# Designing a minibinder against a DUF6538 domain

The binder covers a mostly helical surface on a DUF6538 domain-containing protein from Paracoccaceae, where acidic side chains surround a methionine, an isoleucine and a tryptophan.

Target sequence: MGKHLHLFRRGSVFYWRCRVPGLSTSIDILQLSLRSGLRAEACMIARKLTVESDRMFDDLTRNLISVEDARTWLSHVIT

Starting minibinder, 94 residues: DSKKQIRIYKVKFSFLFKDLEEIVDKSGKKNNKKEKKDFKKLQKKFFKKLEKIKKRGGSLKEVKKYVEGFAKKLNYFFKKNFGVDIYEKLKILN

Modelled complex:
């Protein structure tokens, strides 16, 4: 489970970025600011986002929800 | 913001519908073909209606009222067609 947290840093803030496998749309990237400069906190949030996003890939591929819907949900979950 | 809430409801109901399909499949009844099709139609109408409300800039009050009404219809549908009360499953919408 710990091999890809999709975590990266831009300046003093950590981000989470994940490509949706098998999506046919022109936008297939989920990216959120974690609004944290603390690596331990960012890792914990990134683990949660990775688990949550995995639940959504099938629905995204079937066009039941959009990338924008998914991004909004993931942002909601980490508040 | 009503658009944000609509996006959240779409995902919540996406998860809920998957759970409910599992309940229907585990019922073991082969005479459920019509009811399964009717359930799929309800799902499609729900997503379509939410997209309509979002596109025309509908209010948060309108969204919440529609979703509450749909949740009641969905529970009635499950009671009537499968004999299952899904009240506990609907709590995830809170």

All structures and outcomes here are a model's predictions, not laboratory measurements. Each mutant is built from and compared with the reference, the best design so far. Mutated residues are the binder's, and their contact partners are the target's. Binder positions 4 to 21 lie in helix 1, and 43 to 54 in helix 2.

## 1. Positions 10 and 15

What happens with arginine in place of Lys10 and glutamate in place of Phe15? Lys10 forms a salt bridge with target Asp69, and Phe15 lies against Arg55, Met56 and Trp73.

Result: Predicted affinity falls sharply, and the binder has no reliable placement. Arginine keeps the positive charge, so the likelier cause is putting an acid in a largely nonpolar site.

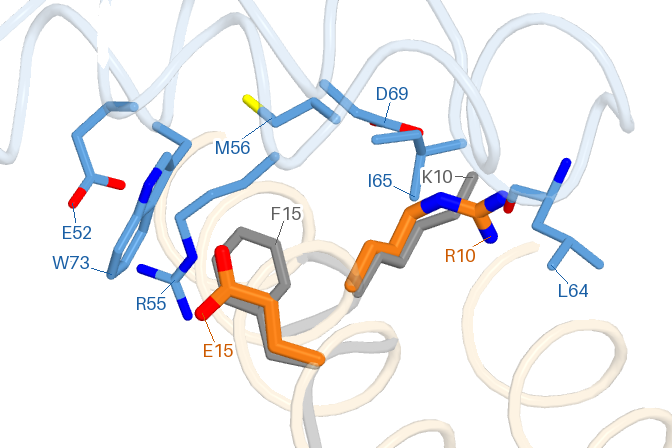
Glu15 and Arg10, overlaid on the reference pose near target Met56, Asp69 and Trp73, with old side chains gray, new ones orange and target residues blue. These views use one predicted model apiece and draw its polar contacts as dashes; the text counts only contacts that most of the models share.

## 2. Positions 7, 14 and 15

How does the binder fare with phenylalanine in place of Arg7, tryptophan in place of Ser14 and valine in place of Phe15? Arg7 pairs with target Glu68 and touches Asp69 and Thr72, Ser14 hydrogen-bonds to Asp59, and Phe15 meets Arg55, Met56 and Trp73.

Result: Predicted affinity is much lower, with no convincing complex. The new rings may crowd acidic sites, while valine may underfill the nonpolar one.

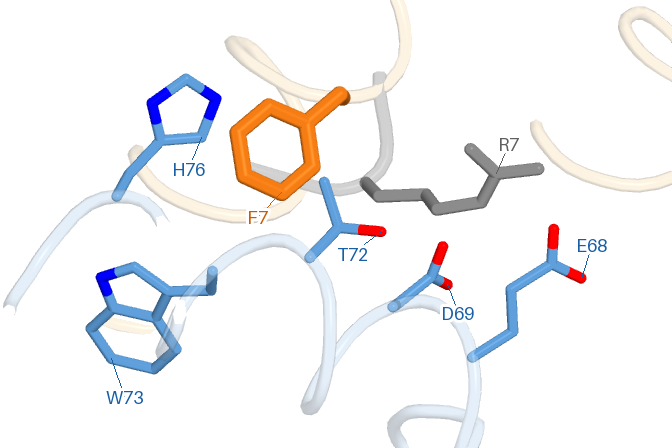
Phenylalanine in place of Arg7, near target Glu68, Asp69 and Thr72.

## 3. Positions 10, 18 and 47

What follows from tyrosine in place of Lys10, glutamate in place of Lys18 and threonine in place of Phe47? The lysines pair with target Asp69 and Asp59 respectively, Lys18 also hydrogen-bonds to the Arg55 backbone, and Phe47 grazes Leu64.

Result: These mutations are predicted to impair binding severely, leaving the placement uncertain. Neither new residue can replace a lysine's salt bridge, and Glu18 probably repels Asp59.

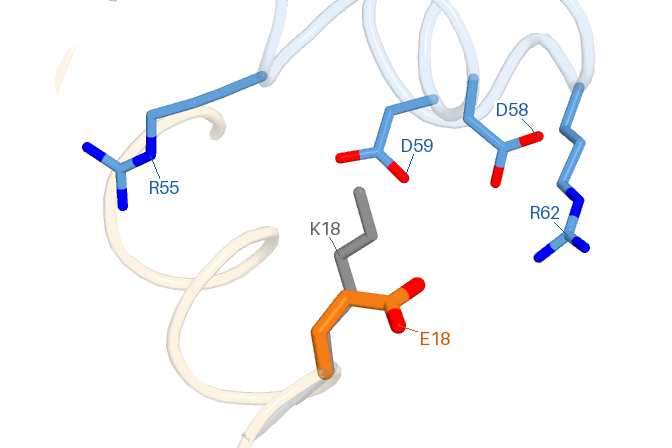
Glutamate in place of Lys18, overlaid on the reference pose near target Arg55 and Asp59.

## 4. Positions 7, 12 and 18

What about alanine in place of Arg7, tyrosine in place of Lys12 and arginine in place of Lys18? These positions contact target Glu68, Trp73 and Asp59 respectively, among others.

Result: Predicted affinity is about the same, and the reference stays. Ala7 touches Asp69 and Thr72, Tyr12 only brushes Trp73, and Arg18 retains the Asp59 salt bridge and backbone hydrogen bond. Arg7's bridge to Glu68 seems dispensable, though new packing elsewhere, including Phe47 against Leu64, may compensate.

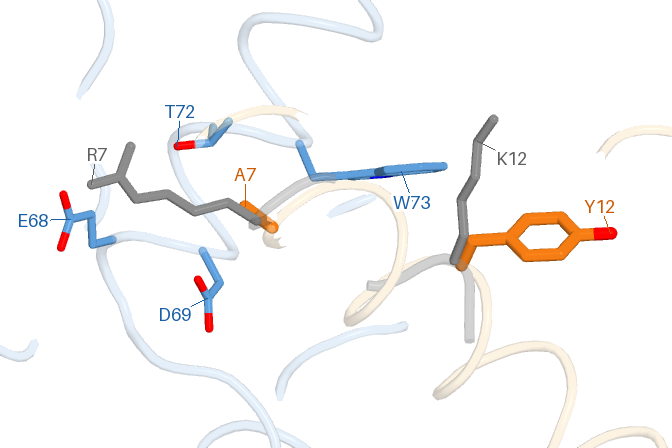
Ala7 and Tyr12, near target Asp69, Thr72 and Trp73.

## 5. Positions 4, 7 and 47

What is the effect of leucine in place of Lys4, phenylalanine in place of Arg7 and valine in place of Phe47? Lys4 grazes target Thr72, Arg7 pairs with Glu68, and Phe47 skims Leu64.

Result: Predicted affinity decreases greatly, and no dependable pose emerges. Since mutant 4 tolerates losing Arg7, a bulky ring beside the target's acids is a more plausible culprit than the missing salt bridge.

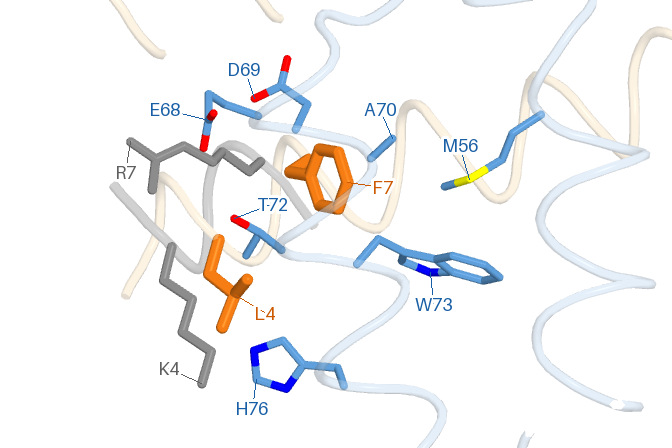
Phe7 and Leu4, near target Glu68, Asp69, Thr72 and His76.

## 6. Positions 8, 11 and 12

What comes of histidine in place of Ile8, arginine in place of Val11 and isoleucine in place of Lys12? All three touch target Trp73. Ile8 also meets His76, and Val11 nestles against Met56, Ile65 and Asp69.

Result: The mutations are expected to reduce affinity strongly, and the model cannot place the binder with confidence. A long, charged arginine probably fits poorly in valine's enclosed site.

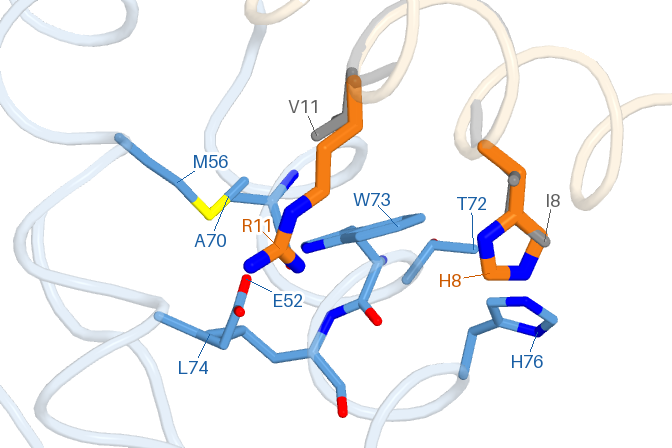
Arg11 and His8, overlaid on the reference pose near target Met56, Trp73 and His76.

## 7. Positions 7, 50 and 58

What happens with serine in place of Arg7, methionine in place of Leu50 and alanine in place of Gly58? Arg7 touches target Glu68, Asp69 and Thr72, while Leu50 and the loop residue Gly58 make no lasting contact.

Result: Predicted affinity rises, and this mutant becomes the reference. Ser7 hydrogen-bonds to Asp69 and rests against Thr72, while Lys4 settles onto Thr72 and Phe47 onto Leu64. A small hydroxyl may suit this acidic edge, though Met50 and Ala58, still without steady contacts, could help through the binder's fold.

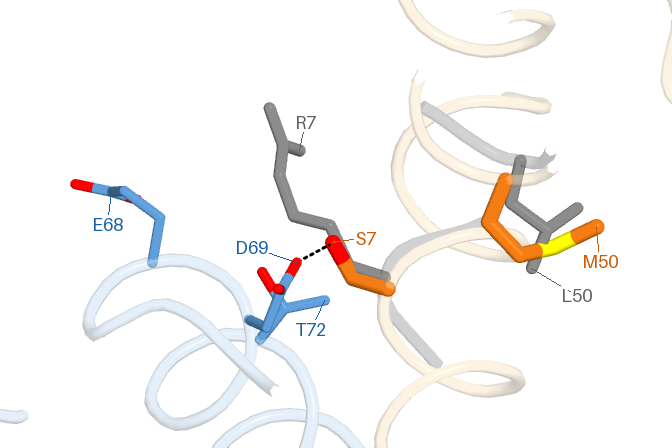
Ser7 and Met50, shown with target Glu68, Asp69 and Thr72.

## 8. Positions 15 and 18

What about leucine in place of Phe15 and methionine in place of Lys18? Phe15 covers target Arg55, Met56 and Trp73, and Lys18 now pairs with Asp58 and Asp59.

Result: Predicted affinity is far lower. Leu15 reaches only Arg55, and Met18 just brushes Arg55 and Asp59. Lost nonpolar packing and lost charge pairing probably both matter.

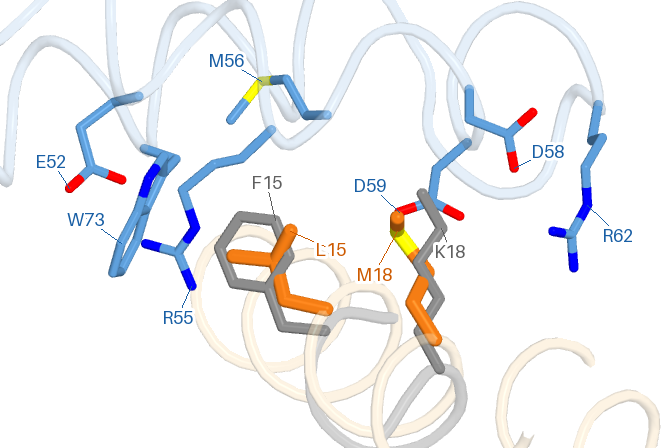
Leu15 and Met18, near target Arg55, Met56, Asp59 and Trp73.

## 9. Positions 10, 21 and 47

How does the binder fare with glutamate in place of Lys10, alanine in place of Glu21 and methionine in place of Phe47? Lys10 pairs with target Asp69, Glu21 has no regular partner, and Phe47 lies against Leu64.

Result: Predicted affinity falls steeply, with no credible pose. The charge reversal likely turns attraction to Asp69 into repulsion.

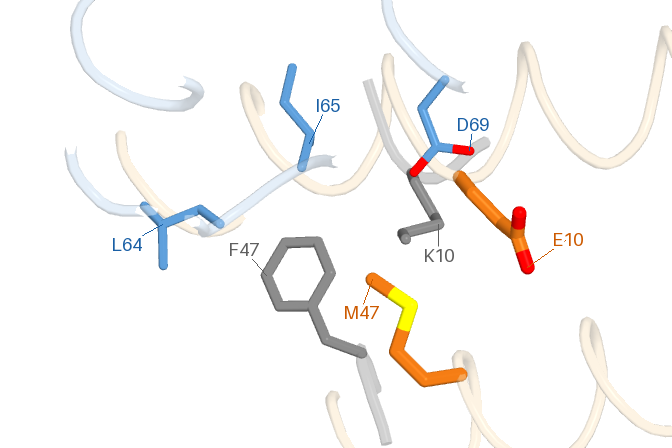
Glu10 and Met47, near target Leu64, Ile65 and Asp69.

## 10. Positions 7, 8 and 14

What follows from asparagine in place of Ser7, leucine in place of Ile8 and alanine in place of Ser14? The serines hydrogen-bond to target Asp69 and Asp59 respectively, and Ile8 touches Trp73 and His76.

Result: Predicted affinity barely changes, so the reference stands. Asn7 hydrogen-bonds to Thr72 instead, and Leu8 adds contact with Thr72 as Lys4 loses it. Ala14 rests against Asp59, suggesting that the hydroxyl there is dispensable.

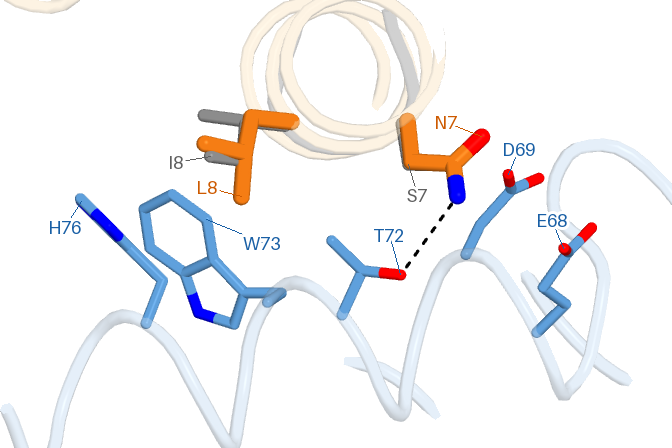
Asn7 and Leu8, near target Thr72, Trp73 and His76.

## 11. Positions 10 and 15

What is the effect of alanine in place of Lys10 and glutamine in place of Phe15? Lys10 pairs with target Asp69, and Phe15 spans Arg55, Met56 and Trp73.

Result: The pair is predicted to impair binding greatly. Ala10 only skims Ile65 and Asp69, and Gln15 grazes Glu52 and Trp73. Neither seems to replace the interaction it removes.

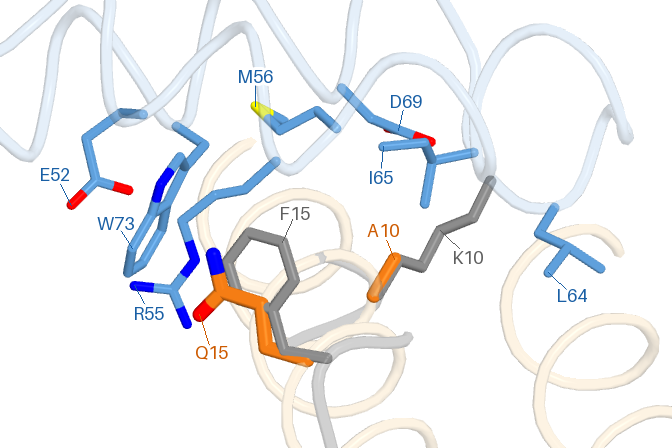
Gln15 and Ala10, near target Glu52, Asp69 and Trp73.

## 12. Positions 12, 15 and 47

What comes of leucine in place of both Lys12 and Phe15, with tyrosine in place of Phe47? Lys12 touches target Trp73, Phe15 meets Arg55, Met56 and Trp73, and Phe47 contacts Leu64.

Result: Predicted affinity decreases sharply. Leu12 and Tyr47 keep their partners, but Leu15 loses Met56 and Trp73. This points to position 15, where nonpolar character alone appears insufficient.

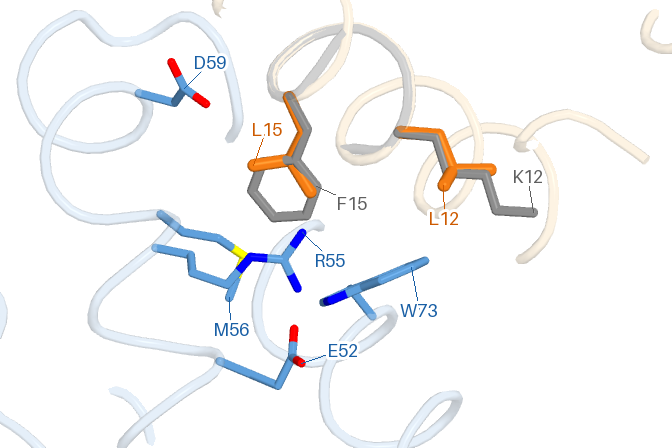
Leu15 and Leu12, near target Arg55, Met56 and Trp73.

## 13. Positions 4, 8 and 15

What happens with tyrosine in place of Lys4, valine in place of Ile8 and methionine in place of Phe15? Lys4 touches target Thr72, Ile8 meets Trp73 and His76, and Phe15 covers Arg55, Met56 and Trp73.

Result: Predicted affinity is much lower. Tyr4 gains a hydrogen bond to His76 and Val8 keeps its contacts, but Met15 holds only Trp73. A flexible chain seems a poor substitute for the broad ring.

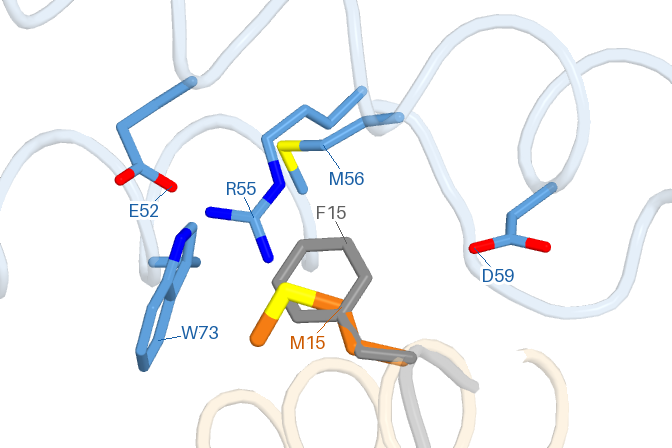
Methionine in place of Phe15, near target Arg55, Met56 and Trp73.

## 14. Positions 11 and 12

What about lysine in place of Val11 and arginine in place of Lys12? Both original residues touch target Trp73, and Val11 also meets Met56, Ile65 and Asp69.

Result: Predicted affinity falls a long way, and the placement is unreliable. The mutation at 12 is conservative, so burying a long, charged chain at 11 is the likelier cause, as in mutant 6.

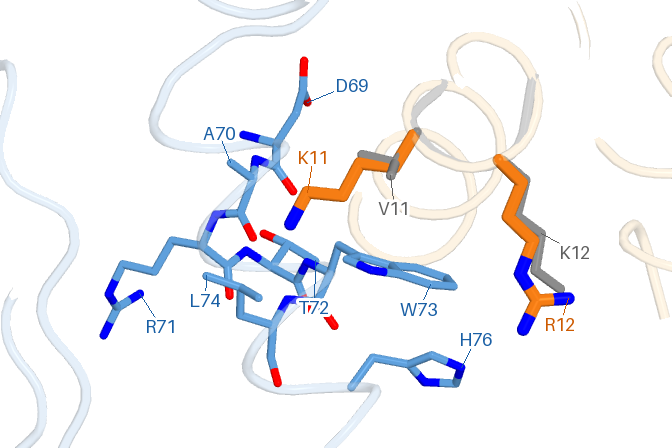
Lys11 and Arg12, overlaid on the reference pose near target Asp69 and Trp73.

## 15. Positions 12, 14 and 15

What follows from serine in place of Lys12, asparagine in place of Ser14 and leucine in place of Phe15? Lys12 touches target Trp73, Ser14 hydrogen-bonds to Asp59, and Phe15 spans Arg55, Met56 and Trp73.

Result: These mutations are expected to reduce affinity substantially. Asn14 keeps the hydrogen bond and reaches Ile65, but Ser12 only grazes Trp73, Leu15 misses Met56, and Phe47 leaves Leu64. Thinner nonpolar packing is the probable cause.

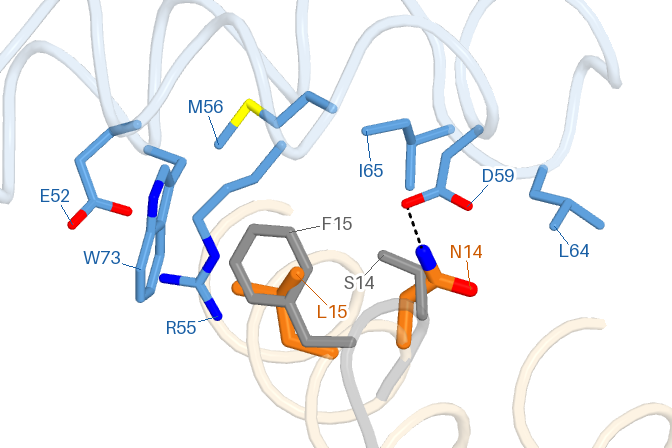
Leu15 and Asn14, near target Met56, Asp59, Ile65 and Trp73.

## 16. Positions 14 and 43

How does the binder fare with glycine in place of Ser14 and arginine in place of Gln43? Ser14 hydrogen-bonds to target Asp59, and Gln43 has no consistent contact.

Result: Predicted affinity increases, making this mutant the reference. Gly14 hardly touches Asp59, Arg43 sits near the like-charged Arg62, and Val11 loses contact with Ile65. These contacts do not explain the gain, and neither mutation can be credited alone.

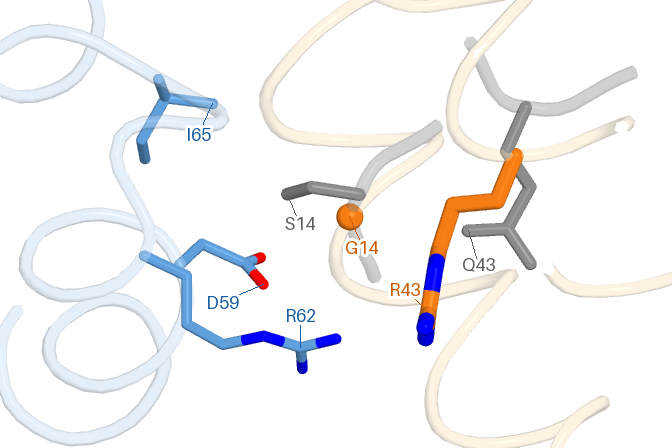
Gly14 and Arg43, near target Asp59, Arg62 and Ile65.

## 17. Positions 4, 15 and 51

What is the effect of histidine in place of Lys4, glutamate in place of Phe15 and lysine in place of Glu51? Lys4 touches target Thr72, Phe15 covers Arg55, Met56 and Trp73, and Glu51 lies near the like-charged Asp69.

Result: Predicted affinity is far lower. His4 keeps Thr72, Lys51 has no steady partner, and Glu15 forms a salt bridge with Arg55. That bridge apparently cannot make up for losing Met56 and Trp73.

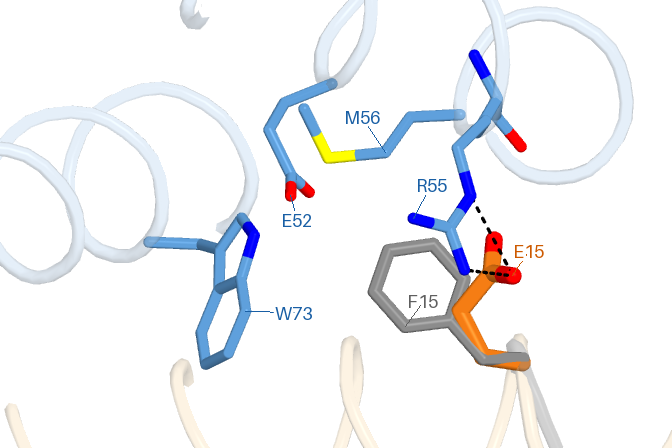
Glutamate in place of Phe15, near target Arg55, Met56 and Trp73.

## 18. Positions 7, 14 and 43

What comes of leucine in place of Ser7, tyrosine in place of Gly14 and glutamine in place of Arg43? Ser7 hydrogen-bonds to target Asp69, Gly14 skims Asp59, and Arg43 neighbors Arg62.

Result: Predicted affinity decreases steeply, with no trustworthy pose. Earlier references carry Gln43, so suspicion falls on bulky, hydrophobic side chains at 7 and 14, echoing mutant 2.

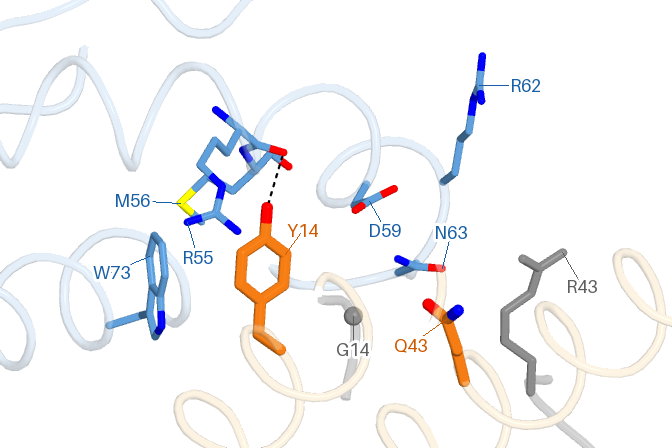
Tyr14 and Gln43, near target Asp59 and Arg62.

## What the predictions favor

The best design is mutant 16, which carries Ser7, Gly14, Arg43, Met50 and Ala58. Its interface is modelled with confidence, and its predicted affinity is much higher than the starting design's.

Final sequence: DSKKQISIYKVKFGFLFKDLEEIVDKSGKKNNKKEKKDFKKLRKKFFKKMEKIKKRGASLKEVKKYVEGFAKKLNYFFKKNFGVDIYEKLKILN

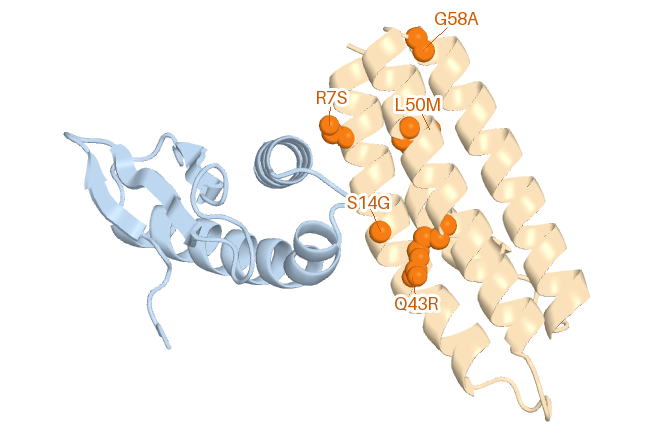
The final complex, with the target pale blue, the binder pale orange and side chains that differ from the start as orange spheres.

Because mutations always come in groups, each position's preference is an inference. The predictions favor a nonpolar core on binder helix 1, centered on target Met56 and Trp73. The clearest preference is for Phe15: every mutant replacing it has much lower predicted affinity. Beside it, position 11 suits a compact nonpolar residue such as valine, and position 8 takes isoleucine or leucine.

Around that core, the predictions favor positive charges facing the target's acids: Lys10 at Asp69, and lysine or arginine at position 18 by Asp59. On binder helix 2, the untested Lys54 pairs with Glu68 and Asp69, and Phe47 rests against Leu64. Position 7 does well with serine and tolerates alanine or asparagine, while position 14 suits glycine, serine or alanine.

The predictions argue against long, charged side chains at 11, acids at 10, 15 or 18, bulky hydrophobic residues at 7 or 14, and trading the ring at 15 for a polar contact.